The NET domain of yeast Bromodomain-containing factor 1 poses a problem of mixed chemistry. Hydrophobic side chains lie beside a loop crowded with acidic residues, so a binder has to deal with greasy surface and water-loving charges at the same site.

The target sequence: RDKKNKLKTVVTYDMKRIITERINDLPTSKLERAIDIIKKSMPNISEDDEVELDLDTLDNHTILTLYNTFFRQYESSSGAS

The starting design, a 93-residue helical minibinder: SEEERRQRRVRKGKLYFNRKLLILIYNFLTAQHLSKKLDPELVEKAKNSIEEIKAFIKEAESDEDFEELARKIRRLRRDVRRLIRQRREIRAQ

Predicted complex (target, then binder):
């Protein structure tokens, strides 16, 4: 019997790809949370000006947090008979 | 093979524009969160552009598609920068 989706502890190429492909499809509330996670991994960012985010420089902790919080289901959807 | 290289280029282009769009969505949502007095027509225009770009990225294949995406992104950025300016003006009141 399949267990529930487990937390990932190692970053993979597919995790990075899934995040980049799917993050804009999150509903607004989840997208705001994802952006906050990314923002916390970066230097101080002014909210008075346009912000530049650089996803290519995200550390492994941030990638794992994003994946485990929002994207685990894209690896497996089978849990039924 | 040439088809494999083409598919890699398309995939890289889509990833590039998804990243650009994410930055614009962040700035758009931030402006809305900080002010409820933004121009509603400009807000709606930006929202529609975001959804249009999301859909266009999914179907993009040709270099011409990616050139059009670049134009769509530049237009959305202009609108988002106008919203940011409005937010700053409202806060200064």
């Amino acid at each position: 019997r399949d267990k529930k989706n487990k937390l990932k502890t190692v970053v993979t190429y597919d995790m990075k790809r899934i995040i980049t492909e799917r993050i804009n499809d999150l509903p607004t509330s989840k997208l705001e949370r994802a952006i906050d996670i990314i923002k916390k991994s970066m230097p101080n960012i002014s909210e008075d000006d346009e912000v530049e985010l650089d996803l290519d420089t995200l550390d492994n902790h941030t990638i794992l947090t994003l994946y485990n919080t929002f994207f685990r289901q894209y690896e497996s959807s089978s849990g039924a008979s | 093979s040439e088809e494999e290289r083409r598919q890699r280029r398309v995939r890289k282009g889509k990833l590039y524009f998804n990243r650009k769009l994410l930055i614009l969505i962040y700035n758009f949502l931030t402006a809305q969160h900080l002010s409820k007095k933004l121009d509603p027509e400009l807000v709606e225009k930006a929202k529609n552009s975001i959804e249009e770009i999301k859909a266009f990225i999914k179907e993009a294949e040709s270099d011409e598609d990616f050139e059009e995406l670049a134009r769509k992104i530049r237009r959305l950025r202009r609108d988002v920068r106008r919203l940011i300016r409005q937010r700053r003006e409202i806060r200064a009141q």

Every structure here is a computed model, and every binding outcome a prediction rather than a measurement. Each mutant is compared with the parent sequence, meaning the best design up to that point. Mutations are always in the binder.

## Mutant 1: position 15

With Leu15 to Lys in helix 1, the predicted grip is probably looser, and the parent stays. Both side chains rest against the target's Thr20. Lysine may be a poorer partner for that threonine's methyl group, and the binder also loses some packing against the target's Asn24.

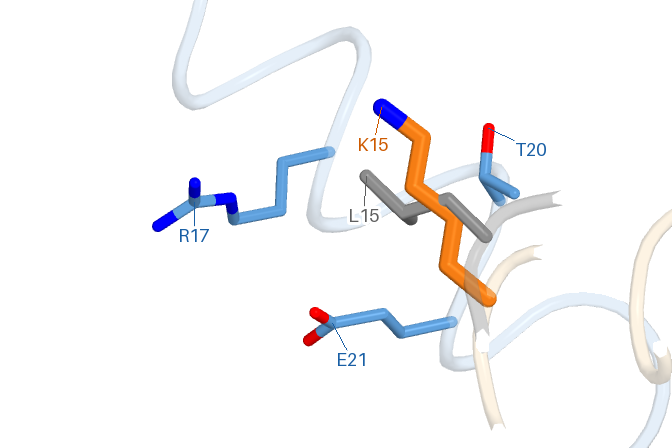
Leu15 to Lys beside target Arg17, Thr20 and Glu21, with the old side chain gray, the new one orange and target residues blue. Each close-up shows one of several predicted models, with close polar atoms joined by dashes; some don't hold up in repeat predictions, and the text doesn't count them.

## Mutant 2: positions 18, 22 and 29

Asn18 to Thr, Leu22 to Phe and Leu29 to Pro, all in helix 1, are predicted to make binding stronger, giving a new parent. Leu22 touched the target's Ile23, Ile35 and Leu55, and the larger ring adds Leu31, Ile38 and Leu53 to that list. Thr18 keeps a backbone hydrogen bond to target Asn24, while Pro29 gives up contact with target Thr28. Fuller hydrophobic packing is a plausible explanation, though the mutations came together.

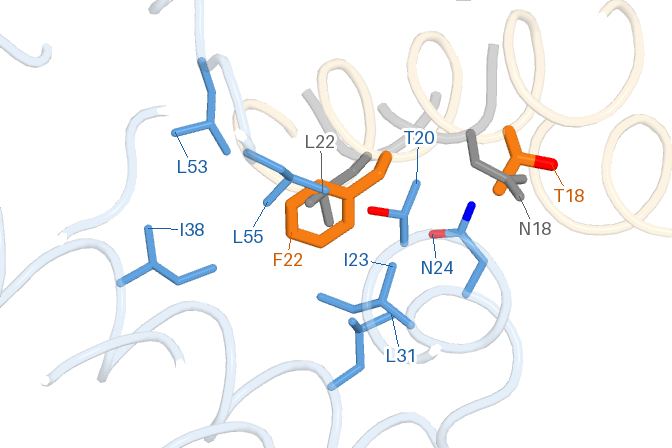
Leu22 to Phe and Asn18 to Thr, with target Ile23, Asn24, Leu31, Ile38, Leu53 and Leu55.

## Mutant 3: positions 19, 70 and 87

Combining Arg19 to Gln, Ala70 to Asp and Arg87 to Val yields a weaker predicted binder, which is set aside. In helix 1, Gln19 loses the salt bridge to target Asp56. In helix 3, Val87 loses the hydrogen bond to the backbone of target Glu47, and position 70 has no steady contact either way. All three make the binder less positive, which may suit this acidic site poorly.

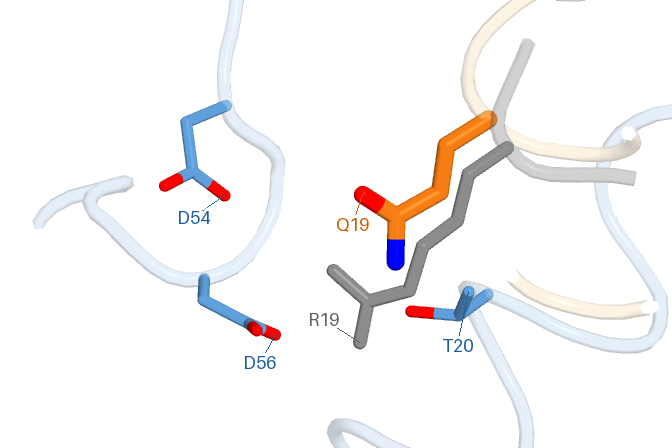
Arg19 to Gln, with target Thr20, Asp54 and Asp56.

## Mutant 4: position 18

The Thr18 to Asn mutant is expected to bind more strongly and becomes the parent. Both residues make the backbone hydrogen bond to target Asn24, so their own contacts do not explain the difference. The result suggests that mutant 2 improved despite its threonine.

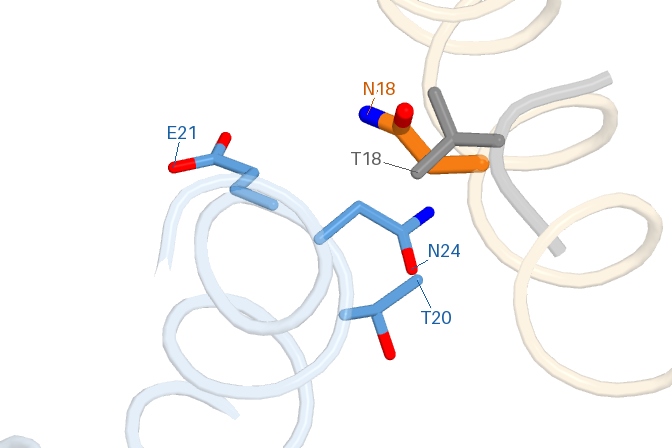
Thr18 to Asn, with target Thr20, Glu21 and Asn24.

## Mutant 5: positions 18, 22 and 84

The computed effect of Asn18 to His, Phe22 to Glu and Ile84 to Tyr is to weaken binding greatly, so none is kept. The model finds no reliable placement from which to read new contacts. Burying a carboxylate where Phe22 sat would probably be costly, but the changes beside target Asn24 and in helix 3, where Ile84 met target Asp49 and Glu50, could also contribute.

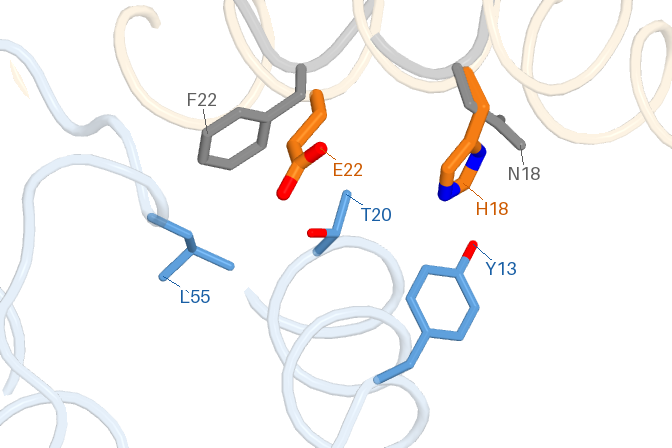
Phe22 to Glu and Asn18 to His, with the old binder overlaid on the new pose near target Tyr13, Thr20 and Leu55.

## Mutant 6: positions 34 and 77

After Leu34 to Lys and Arg77 to Lys, the modelled grip is neither tighter nor looser, and the parent stands. Position 34 in helix 1 has no lasting contact in either form. In helix 3, Lys77 only grazes target Glu50, suggesting that arginine's salt bridge there is dispensable.

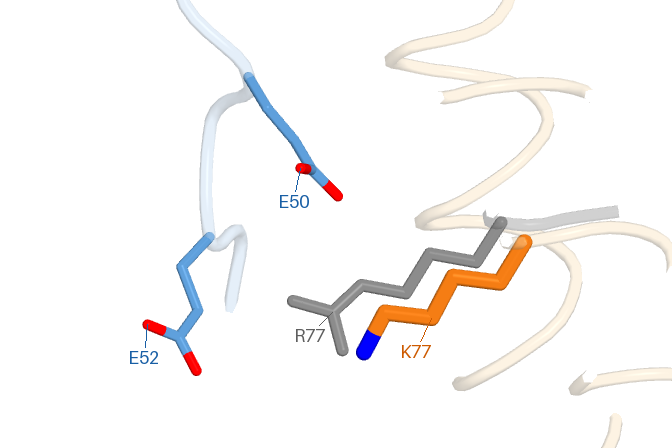
Arg77 to Lys, with target Glu50 and Glu52.

## Mutant 7: positions 22 and 91

On this prediction, Phe22 to Gln and Arg91 to Tyr would make binding far weaker, and both are dropped. Again the complex is too uncertain to interpret. Arg91 in helix 3 had paired with target Glu47, but the feature shared with mutant 5 is a polar residue at 22. Even an uncharged one may be a poor match for the hydrophobic patch.

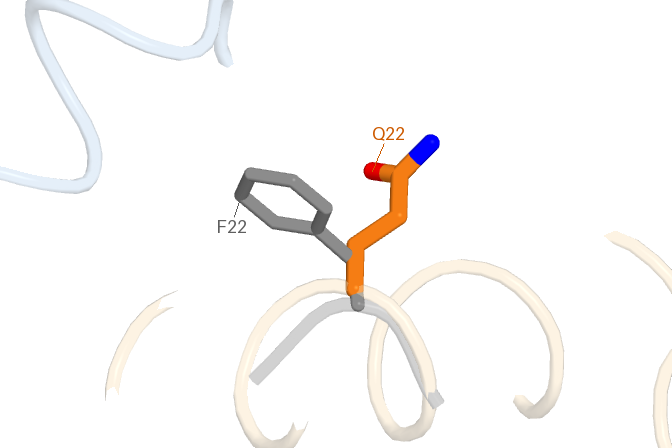
Phe22 to Gln, with the old binder overlaid on the new pose and no target residue near enough to draw.

## Mutant 8: positions 26 and 77

Tyr26 to Phe with Arg77 to Lys gives a stronger predicted binder, which takes over as parent. Without its hydroxyl, the helix 1 ring still meets target Ile35, Ile38, Lys39, Val51 and Leu53, and adds Ile45. Lys77 again loses the bridge to target Glu50. Since that mutation was part of a neutral pair earlier, the ring is the likelier source of the gain.

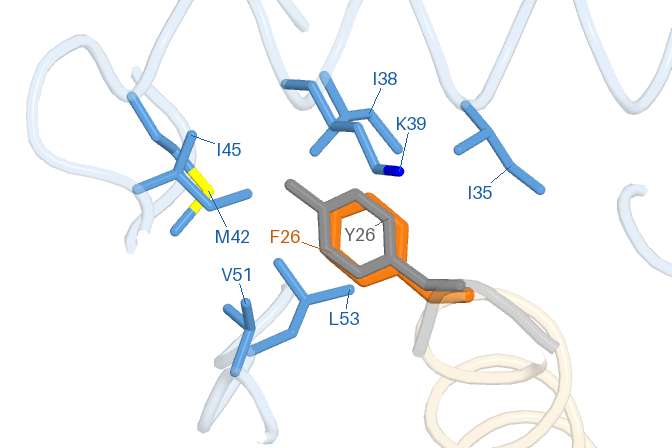
Tyr26 to Phe among target Ile35, Ile38, Lys39, Met42, Ile45, Val51 and Leu53.

## Mutant 9: positions 26, 29 and 33

A mutant with Phe26 to Tyr, Pro29 to Leu and His33 to Arg is expected to bind slightly more strongly, and all three carry forward. Tyr26 loses target Ile45, but two idle helix 1 positions engage. Leu29 leans on target Ile35, and Arg33 forms a salt bridge with target Asp36, though close to the like charge of target Lys39. These contacts, and perhaps a steadier helix without proline, may outweigh any cost of restoring tyrosine.

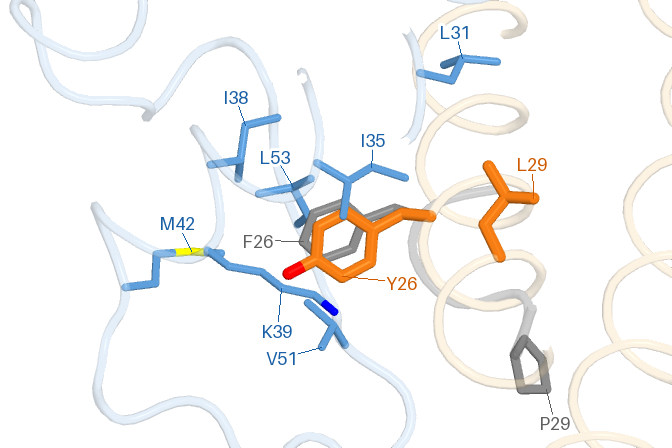
Phe26 to Tyr and Pro29 to Leu, with target Leu31, Ile35, Ile38, Lys39, Val51 and Leu53.

## Mutant 10: position 31

Ala31 to Met in helix 1 leaves computed binding about as it is and is not adopted. Methionine reaches target Asp49, which alanine did not, but a greasy side chain presumably gains little from an aspartate. The binder's rings at 22 and 26 also each lose a contact.

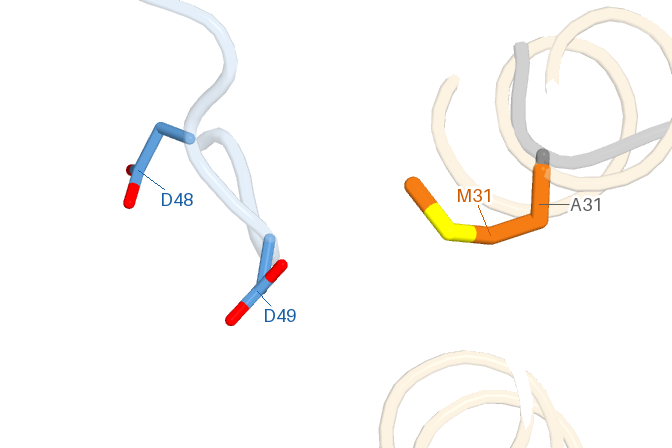
Ala31 to Met, with target Asp48 and Asp49.

## Mutant 11: positions 25, 87 and 91

With Ile25 to Arg, Arg87 to Val and Arg91 to Lys, the predicted grip is much the same, so the parent remains. In helix 1, Arg25 still touches target Leu31 and swaps packing against target Asn24 for hydrogen bonds. Val87 forfeits hydrogen bonds to the acidic loop's backbone, while Lys91 preserves the salt bridge to target Asp48. Gains and losses may cancel.

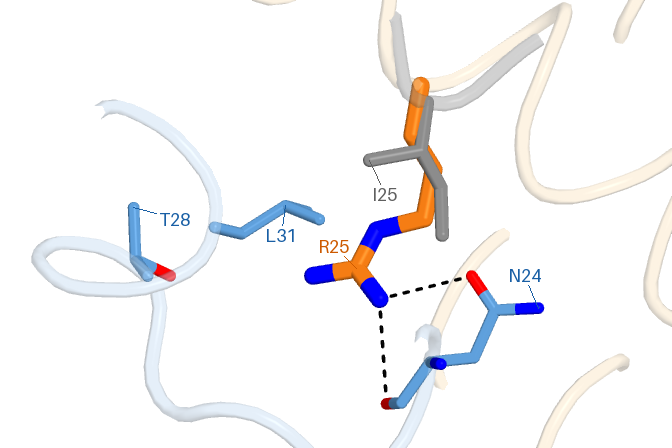
Ile25 to Arg, with target Asn24, Thr28 and Leu31.

## Mutant 12: positions 15, 27 and 87

Leu15 to Ser, Asn27 to His and Arg87 to Lys would make binding weaker in the model, and are left behind. Leucine covered target Thr20 and Glu21, whereas little serine only brushes Thr20. His27 in helix 1 retains the hydrogen bond to the backbone of target Val51, and Lys87 still engages the loop. Position 15 is therefore the main suspect, though it is not isolated here.

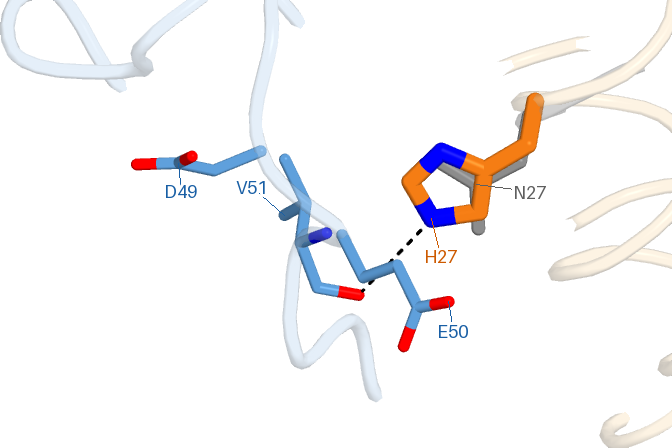
Asn27 to His, with target Asp49, Glu50 and Val51.

## Mutant 13: positions 15 and 30

The mutant carrying Leu15 to Pro and Thr30 to Ser is predicted to bind less strongly, leaving the parent in place. Ser30 in helix 1 keeps threonine's hydrogen bond to target Lys39, but Pro15 hardly reaches target Thr20. Proline also lacks the backbone NH that a helix uses for hydrogen bonding, so it may cost both packing and stability.

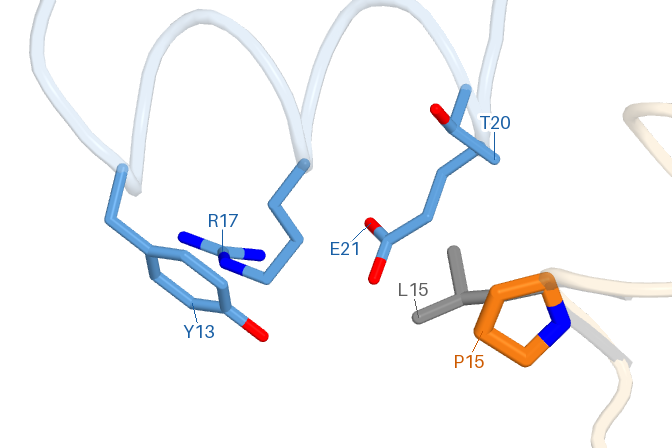
Leu15 to Pro, with target Tyr13, Arg17, Thr20 and Glu21.

## Mutant 14: positions 19 and 23

Together, Arg19 to Asn and Ile23 to Ala in helix 1 strengthen predicted binding and enter the parent sequence. Asn19 trades the salt bridge with target Asp56 for hydrogen bonds to target Asp54 and the backbone of Leu55. Ala23 still touches target Leu53, and the binder's Lys77 now pairs with target Glu52. Shorter side chains may fit this stretch better, and the longer Gln19 of mutant 3 made neither hydrogen bond.

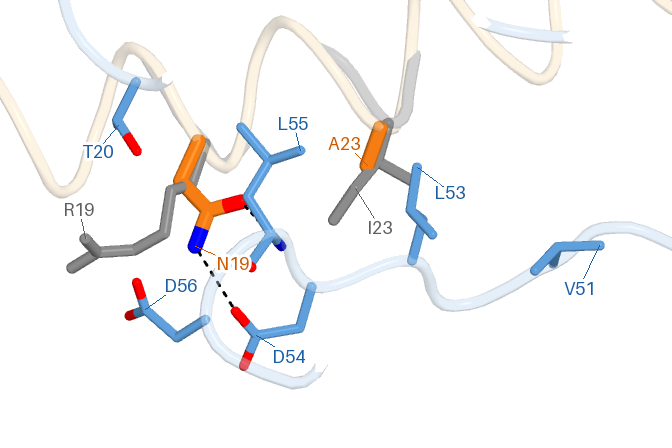
Arg19 to Asn and Ile23 to Ala, with target Thr20, Val51, Leu53, Asp54, Leu55 and Asp56.

## Mutant 15: positions 54, 77 and 81

Lys54 to Ser, Lys77 to His and Arg81 to Lys produce a roughly equivalent binder in the model, and the parent is retained. Ser54 in helix 2 loses the hydrogen bond to the backbone of target Asn24. In helix 3, salt bridges to target Glu50 and Glu52 disappear, while His77 hydrogen bonds to Glu50. These polar contacts appear replaceable.

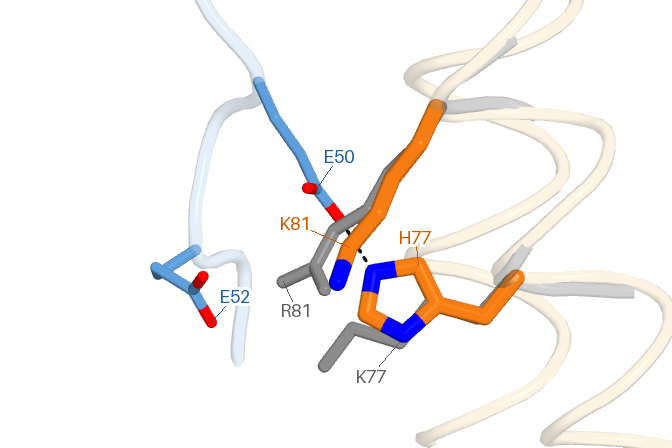
Lys77 to His and Arg81 to Lys, with target Glu50 and Glu52.

## What this target wants

The best design is mutant 14, predicted to bind far better than the start. Its net mutations are Arg19 to Asn, Leu22 to Phe, Ile23 to Ala, His33 to Arg and Arg77 to Lys.

Its sequence: SEEERRQRRVRKGKLYFNNKLFALIYNFLTAQRLSKKLDPELVEKAKNSIEEIKAFIKEAESDEDFEELARKIRRLKRDVRRLIRQRREIRAQ

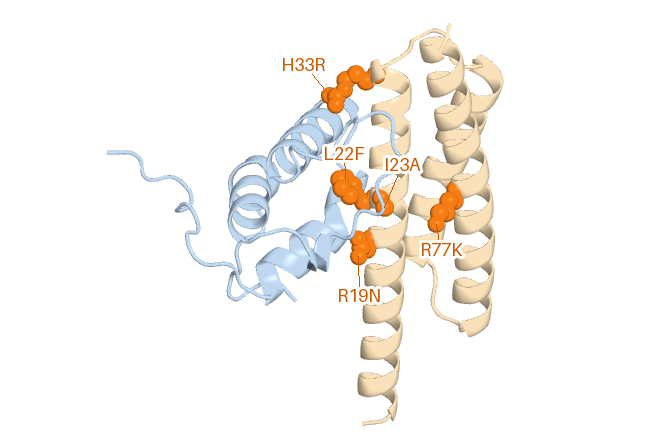
The final complex, with the target pale blue, the binder pale orange and side chains that differ from the start as orange spheres.

The predictions favor an interface carried by helix 1, with aromatic rings at binder positions 22 and 26 covering the target's hydrophobic patch around Ile35, Ile38 and Leu53. Phenylalanine leads at 22, and either phenylalanine or tyrosine serves at 26. Around those rings, they favor leucine at 15, asparagine over threonine at 18, and Asn19 paired with a small Ala23. Leu29 and Arg33 have more modest support, from one shared, slight gain.

Helix 3 offers positive side chains to the acidic loop, though several of its salt bridges can go with little predicted effect. The changes to avoid, judging mostly from combined mutations, are polar or charged residues at 22, lysine, serine or proline at 15, and a broad shift toward negative charge.